The target is a TetR family transcriptional regulator from Brucella pseudogrignonensis, possibly only one domain of it. The binder is a 70-residue minibinder.

Target sequence: MCSQPTGRNRGGIETCIRRAVDAGELVSTTNIRGLANLFHTFLMGIAFEARDGADGGDINEAVTALMQIWDRHMAT

Starting binder sequence: MKKKKSKKSALVDLVVFLVDRLVENFKEASKQDGESDEEEKAVKEAVASLMSLFMSVLKKLQKKEKEEQQ

This is the structural model for those sequences.
């Protein structure tokens, strides 16, 4: 049952990350809530910066940094 | 595409979810009186950049999987 959690986008992101840990794609020591918070804040920031006229190059740099964080949590 | 026993990277699932959320956030903003093609283009650029970098990570995963097959 999917109820409306306080952080609707964060809840969905957390579920995806938890499934990645359960599937063995991310290490079992992953701070699931912390990583979910990071992705959620990133998503909100992207939407806000896009409205503010952010340069596409700056967005690419931010996504690259985010993916480096994901990569650091990946199981070998 | 839907498959019964397809093993997909959870990263792909996350990417799809993030893109969907970004589009929905933009749609909600666009429903306000300040409808703008410039804002829509900026969001689409952000989505395209996110997809491009996620695809790059997916390619790295495919490379690792090939090496681990032996």
């Amino acid at each position: 049952m999917c109820s409306q959690p306080t952080g609707r986008n964060r809840g969905g992101i957390e579920t995806c990350i938890r499934r990645a840990v359960d599937a063995g794609e991310l290490v079992s020591t992953t701070n699931i809530r912390g990583l979910a918070n990071l992705f959620h804040t990133f998503l909100m920031g992207i939407a806000f910066e896009a409205r503010d006229g952010a340069d596409g190059g700056d967005i690419n740099e931010a996504v690259t940094a985010l993916m480096q964080i994901w990569d650091r949590h990946m199981a070998t | 595409m839907k498959k019964k026993k397809s093993k997909k990277s959870a990263l792909v699932d996350l990417v799809v979810f993030l893109v969907d959320r970004l589009v929905e956030n933009f749609k909600e903003a666009s429903k306000q009186d300040g409808e703008s093609d410039e804002e829509e283009k900026a969001v689409k650029e952000a989505v395209a950049s996110l997809m491009s970098l996620f695809m790059s990570v997916l390619k790295k995963l495919q490379k690792k999987e090939k090496e681990e097959q032996q």

Every structure and every outcome below is a structure prediction model's opinion of the interface, computed and never measured in a lab.

## Variant 1

Q: The parent sequence is the starting binder, which the model cannot place on the target with any certainty, so no old contacts can be listed. The edits are E35W in the loop, and A46T and L50V in helix 2. Is this variant predicted to be an upgrade over the parent sequence?

A: No, it's a predicted sideways move, and the parent sequence stays. The model still finds no reliable placement, so there are no contacts to explain the result.

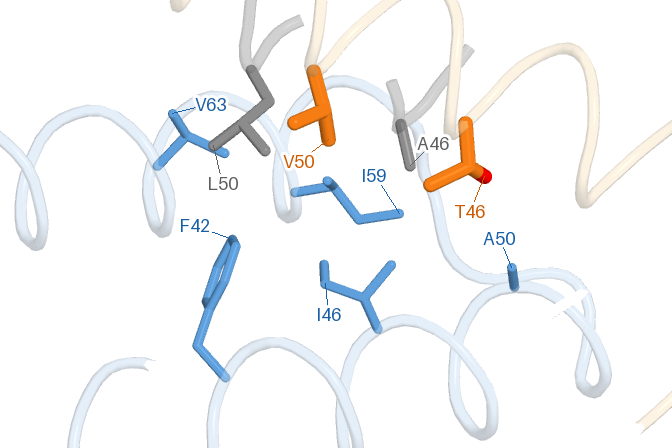
Close-up of A46T and L50V near target residues F42, I46, A50, I59 and V63, with the old side chains gray, the new ones orange and the target's residues blue. Throughout, dashed lines are the polar contacts of just the one model drawn; the text follows the consensus of the predictions, so the two can differ.

## Variant 2

Q: The parent sequence is still the unplaced starting binder. E35W and A46T return, now with S49W and L53A in helix 2. Is this variant predicted to bind more strongly or more weakly than the parent sequence?

A: More strongly, by prediction, and all four edits carry forward. The binder now has a trusted pose. W35 lies against the target's R51, T46 against A50 and A54, W49 against G56, and A53 against N60 and V63. A large aromatic at 49 and a small residue at 53 may suit this surface, but the edits arrive together and none can be credited alone.

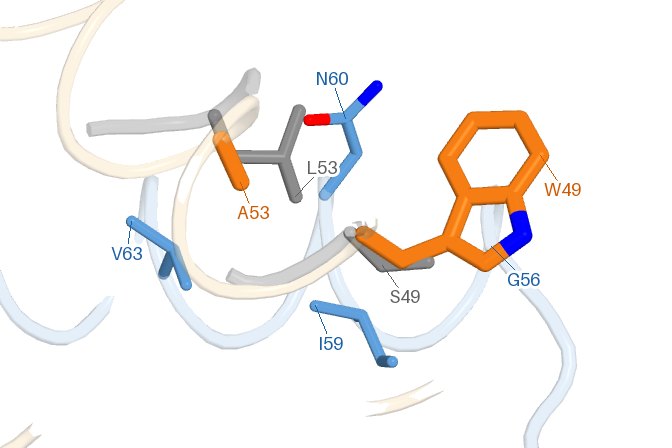
Close-up of S49W and L53A near target residues G56, I59, N60 and V63, with the old binder laid onto the new pose.

## Variant 3

Q: In helix 2 of the parent sequence, F54 touches the target's V63, L66 and M67, and V57 touches M67. The edits are F54L and V57H. Is the binder predicted to hold the target more or less avidly?

A: Apparently neither; predicted binding looks unchanged, and the parent sequence stays. L54 keeps V63 and M67 but loses L66. H57 keeps M67 and adds an H-bond to D71. A smaller greasy contact and a new polar one perhaps offset each other.

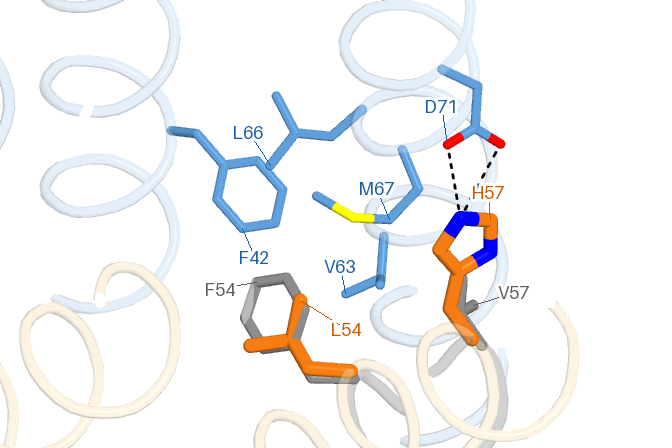
Close-up of F54L and V57H near target residues F42, V63, L66, M67 and D71.

## Variant 4

Q: These edits are all in helix 1: A10I, D13T and R21H. In the parent sequence, A10 sits against the target's A20 and its backbone H-bonds to E25. D13 has no lasting contact, and R21 only grazes N9 and L43. Do the edits compromise predicted binding?

A: Yes, they are predicted to compromise it, and the parent sequence stays. The model no longer places the binder reliably, so there are no new contacts to read. Isoleucine may simply be too bulky where alanine sat close, though the other two edits could share the blame.

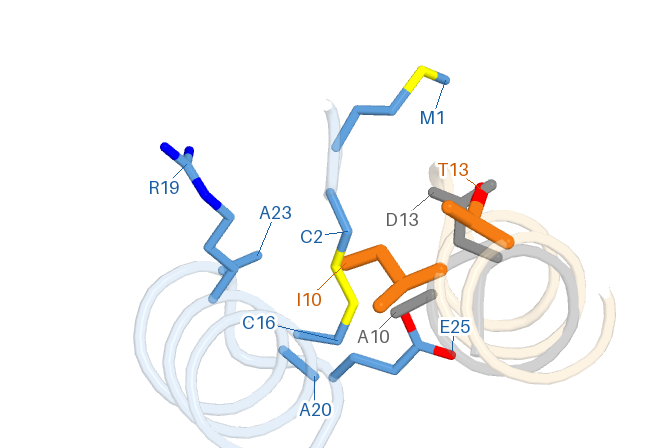
Close-up of A10I and D13T near target residues M1, C2, C16, R19, A20, A23 and E25.

## Variant 5

Q: In helix 1 of the parent sequence, F17 covers the target's C2, G12, I13 and C16. In helix 2, E39 forms a salt bridge with R51, and F54 touches V63, L66 and M67. The edits are F17H, E39D and F54L. Is this variant predicted to be an upgrade?

A: No, it's a large predicted downgrade, and the parent sequence stays. The trusted pose is gone. Histidine is more polar than phenylalanine and probably suits greasy neighbors such as I13 less well. F54L came out level beside V57H, so it looks the less likely culprit, but nothing here isolates the cause.

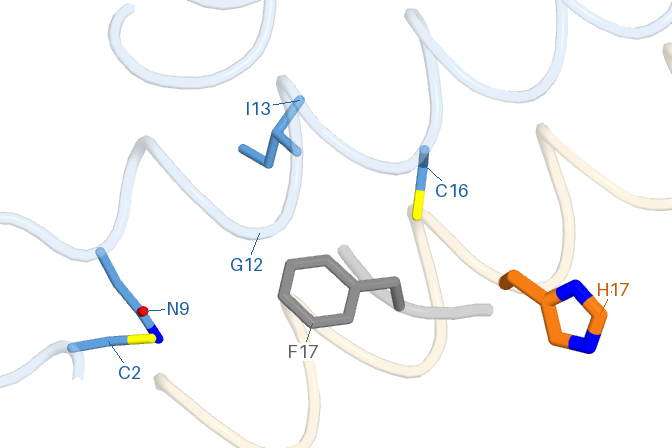
Close-up of F17H near target residues C2, N9, G12, I13 and C16.

## Variant 6

Q: The edits are L14I and L22Y in helix 1, and A42G and A53E in helix 2. In the parent sequence, L14 reaches the target's I13, C16, F39 and W70, and L22 reaches L43, I46 and A47. A42 brushes A50, R51 and G53, while A53 rests on N60 and V63. Is this variant predicted to bind more strongly or more weakly?

A: Far more weakly, by prediction, and the parent sequence stays. Again no reliable pose survives. A likely contributor is A53E, which puts a charged side chain beside greasy V63, but the four edits cannot be separated.

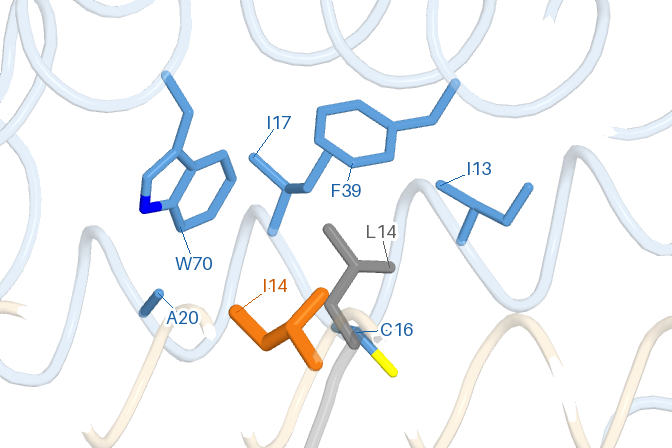
Close-up of L14I near target residues I13, C16, I17, A20, F39 and W70.

## Variant 7

Q: In helix 1 of the parent sequence, L18 touches the target's I13 and F39. In helix 2, A42 brushes A50, R51 and G53, V43 sits on A50 and R51, and V57 sits on M67. The edits are L18A, A42N, V43A and V57H. Is the binder predicted to hold the target more or less avidly?

A: Far more avidly, by prediction, and all four edits carry forward. The N42 side chain H-bonds to the backbone of R51 and touches G53. H57 keeps M67 and H-bonds to D71. A18 shifts to L43, and A43 only skims A50. The new polar contacts may outweigh the greasy ones given up, though the gain belongs to the set: V57H beside F54L brought no improvement.

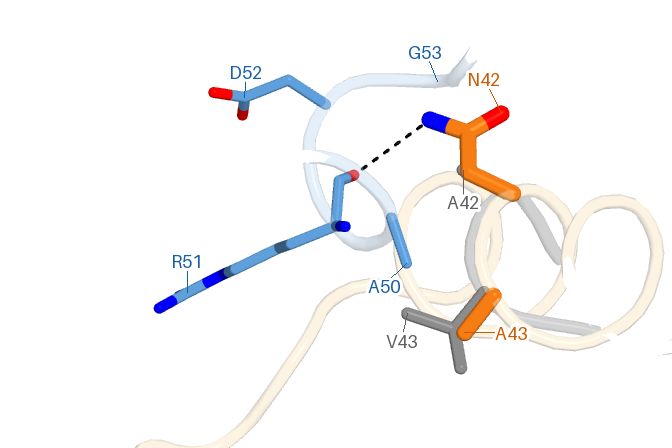
Close-up of A42N and V43A near target residues A50, R51, D52 and G53.

## Variant 8

Q: The edits are R21V in helix 1, and W49L and L61Q in helix 2. In the parent sequence, R21 touches the target's N9, W49 touches G56 and I59, and L61 touches M74. Do the edits compromise predicted binding?

A: Yes, binding is predicted to be weaker, and the parent sequence stays. V21 still meets N9, and L49 still meets G56 and I59, but Q61 gives up M74 and merely grazes D71. Leucine is smaller than tryptophan, so it may cover less of the target even with the same neighbors.

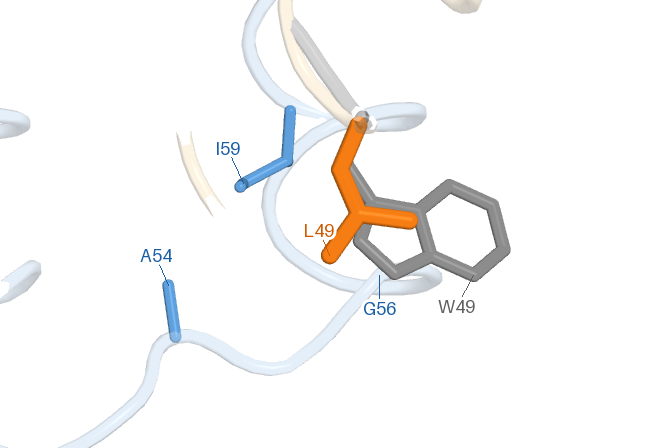
Close-up of W49L near target residues A54, G56 and I59.

## Variant 9

Q: Both edits are in helix 2: T46E and F54D. In the parent sequence, T46 sits against the target's A50, and F54 against V63, L66 and M67. Is this variant predicted to be an upgrade?

A: No, it's a large predicted downgrade, and the parent sequence stays. The reliable pose disappears. The probable reason is charge: both edits bring a negative side chain to a greasy surface, most plainly at 54.

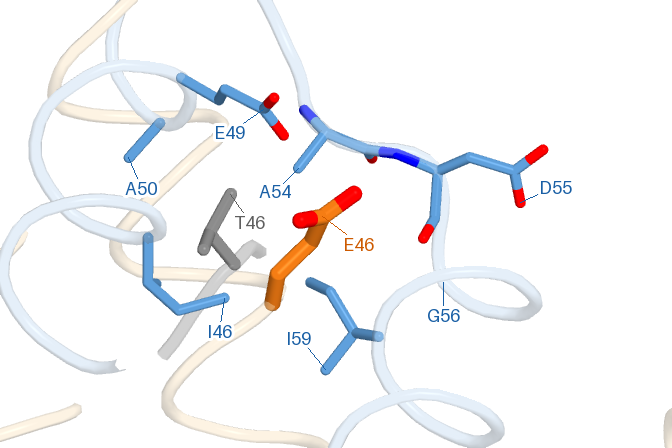
Close-up of T46E near target residues I46, E49, A50, A54, D55, G56 and I59, with the variant laid onto the earlier design's pose.

## Variant 10

Q: These edits are all in helix 1: S9R, F26V and D33E. In the parent sequence, S9 grazes the target's E25, F26 lies on A47 and A50, and D33 forms a salt bridge with R51. Is this variant predicted to bind more strongly or more weakly?

A: More strongly, by prediction, and all three edits carry forward. R9 now H-bonds to E25 through its backbone, E33 keeps the salt bridge with R51, and V26 only grazes A50. Nearby, T46 gains a side-chain H-bond to the backbone of A54. Positive arginine plausibly suits negative E25, but no edit is tested alone.

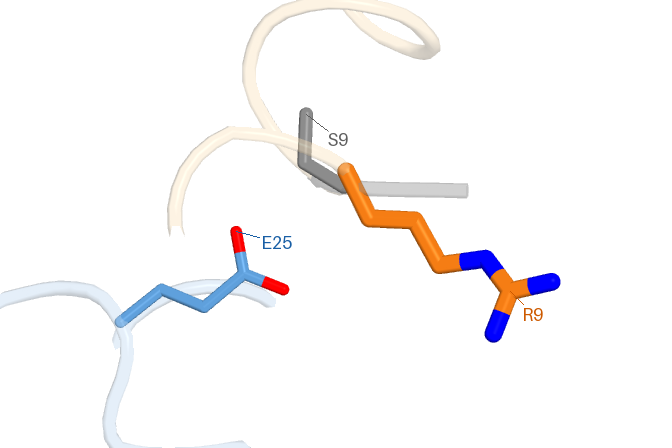
Close-up of S9R near target residue E25.

## Variant 11

Q: In the parent sequence, R21 of helix 1 touches the target's N9, and W35 of the loop touches R51. In helix 2, W49 touches G56 and I59, and L50 touches F42 and I59. The edits are R21S, W35E, W49L and L50G. Is the binder predicted to hold the target more or less avidly?

A: Far less avidly, by prediction, and the parent sequence stays. S21 and L49 keep their neighbors, but E35 makes no lasting contact and G50 loses F42 and barely reaches I59. Glycine has no side chain to fill that greasy spot, which is probably part of the cost.

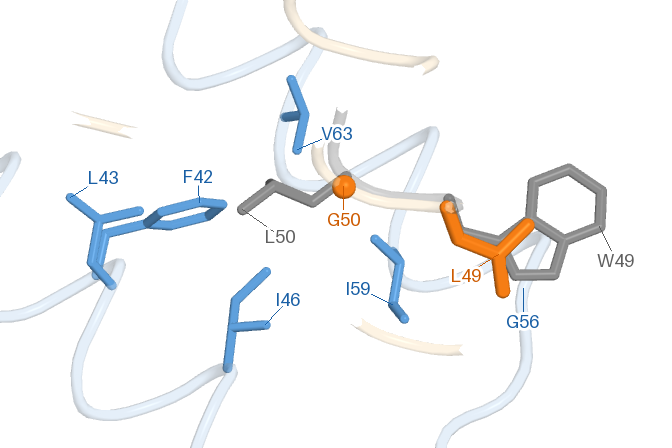
Close-up of W49L and L50G near target residues F42, L43, I46, G56, I59 and V63.

## Variant 12

Q: The edits are D13M and F17Y in helix 1, and T46M and W49S in helix 2. In the parent sequence, D13 grazes the target's C16, and F17 touches G12 and I13. T46 sits on A50 with a side-chain H-bond to the backbone of A54, and W49 covers G56 and I59. Do the edits compromise predicted binding?

A: Yes, severely, by prediction, and the parent sequence stays. M13 moves to M1, Y17 adds C2, and M46 touches I46, E49, A50, A54 and I59, yet S49 keeps only I59. Serine is small and polar, so it likely replaces tryptophan poorly here, whatever the other edits do.

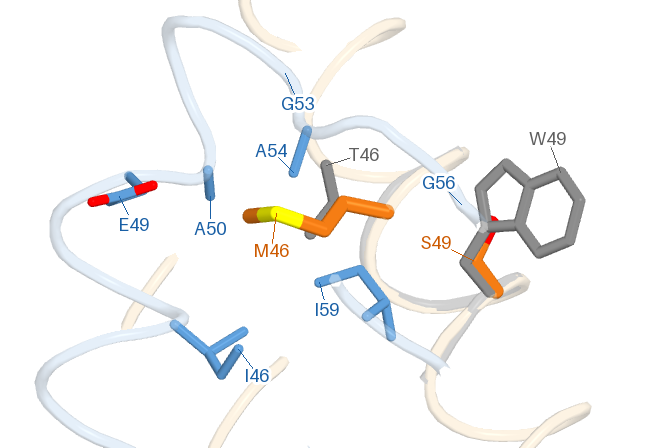
Close-up of T46M and W49S near target residues I46, E49, A50, G53, A54, G56 and I59.

## Variant 13

Q: The edits are A18S and V26T in helix 1, and L61V in helix 2. In the parent sequence, A18 touches the target's L43, V26 grazes A50, and L61 touches M74. Is this variant predicted to be an upgrade?

A: No, it's a predicted sideways move, and the parent sequence stays. S18 keeps L43, T26 now rests on A47, and V61 loses M74. These are modest changes of size and polarity, and their effects may cancel out.

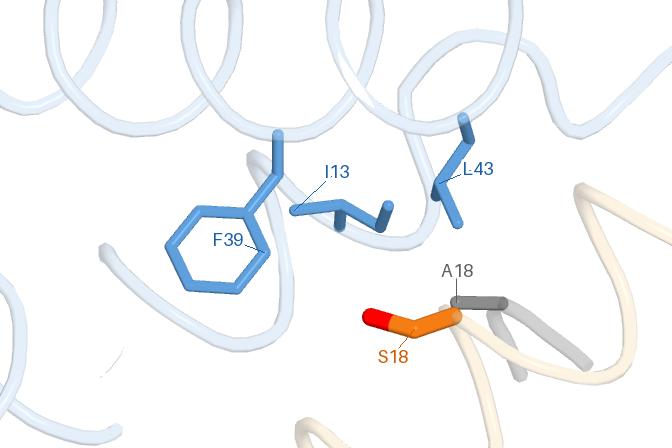
Close-up of A18S near target residues I13, F39 and L43.

## Variant 14

Q: Both edits are in helix 1: D13E and F17Y. In the parent sequence, D13 grazes the target's C16, and F17 lies on G12 and I13. Is this variant predicted to bind more strongly or more weakly?

A: More strongly, by prediction, and both edits carry forward. E13 touches C16 and R19 and forms a salt bridge with R19. Y17 keeps G12 and I13 and adds a side-chain H-bond to the backbone of G12. The longer acid probably reaches the positive R19 better than aspartate did, though F17Y may contribute as well.

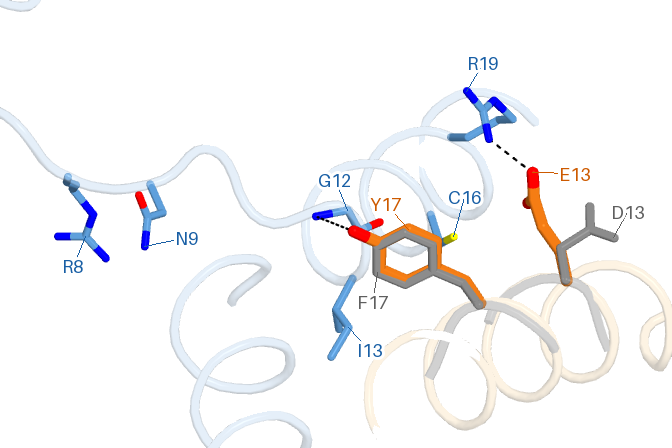
Close-up of D13E and F17Y near target residues R8, N9, G12, I13, C16 and R19.

## Variant 15

Q: The edits are N25T in helix 1, and E45R, W49L and H57Q in helix 2. In the parent sequence, N25 grazes the target's M44, and E45 has no lasting contact. W49 touches G56 and I59, while H57 touches M67 and H-bonds to D71. Is the binder predicted to hold the target more or less avidly?

A: Less avidly, by prediction, and the parent sequence stays. T25 and R45 make only glancing contacts, L49 keeps its neighbors, and Q57 keeps M67 but H-bonds to T64 instead of D71. Losing the link to acidic D71 may hurt, but W49L is again present, so the cause stays open.

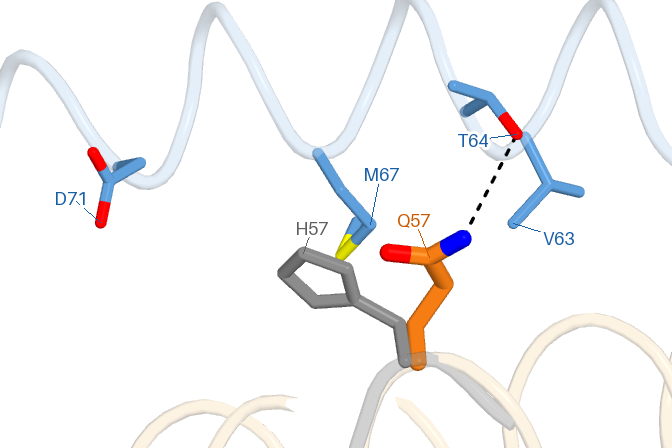
Close-up of H57Q near target residues V63, T64, M67 and D71.

## Variant 16

Q: The edits are A10W, A18L and L22Y in helix 1, and L61Y in helix 2. In the parent sequence, A10 touches the target's W70, A18 grazes L43, L22 touches A47, and L61 touches M74. Do the edits compromise predicted binding?

A: Yes, severely, by prediction, and the parent sequence stays. Yet the contacts grow: W10 touches C2, C16, R19 and A20, L18 and Y22 gain neighbors, and Y61 H-bonds to D71. R9 loses its salt bridge with E25. Four larger side chains may crowd the interface, but the contacts alone don't explain so large a drop.

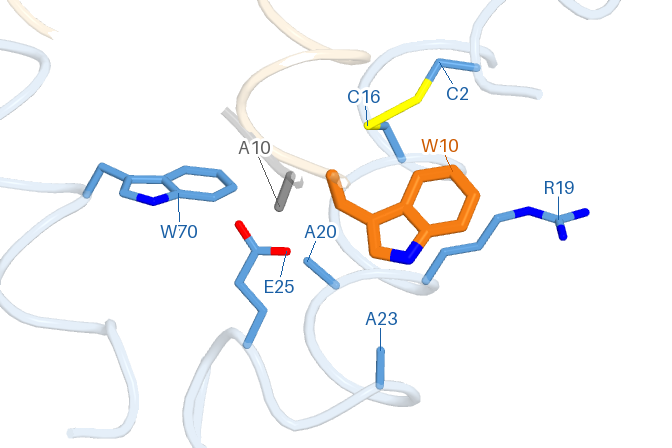
Close-up of A10W near target residues C2, C16, R19, A20, A23, E25 and W70.

## What this target wants from a binder

The best design overall is the parent sequence set by variant 14, predicted to bind far better than the starting binder.

Final binder sequence: MKKKKSKKRALVELVVYAVDRLVENVKEASKQEGWSDEEEKNAKETVAWLMSAFMSHLKKLQKKEKEEQQ

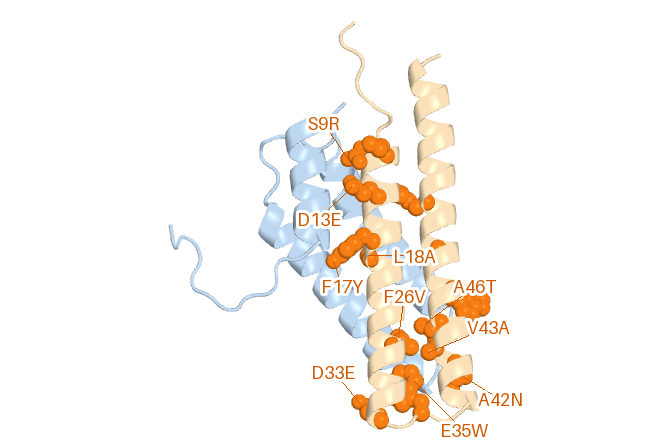
The whole predicted complex, with the target pale blue, the binder pale orange, and the side chains that differ from the start shown as orange spheres.

The predictions favor a greasy core on both binder helices. L11 and L14 meet the target's M67 and W70, while L50, A53 and F54 line up along F42, I59, V63, L66 and M67. F54 tolerates leucine in one pairing, but charge at 53 or 54 appears only in variants that fare far worse. W49 is best left as tryptophan: leucine or serine there always accompanies a weaker prediction, though never alone.

Around that core, charges should be matched. E33 and E39 answer the target's R51, E13 answers R19, and R9 answers E25. Polar side chains help at the edges, where N42 bonds to the backbone of R51, Y17 to the backbone of G12, and H57 to D71.

Size needs care. A10 is best kept small, since isoleucine and tryptophan both appear in weaker variants. L61 seems more forgiving: valine came out level, though glutamine and tyrosine sat in losing sets. Because most edits were tried in groups, these are leanings of the predictions, not proven rules.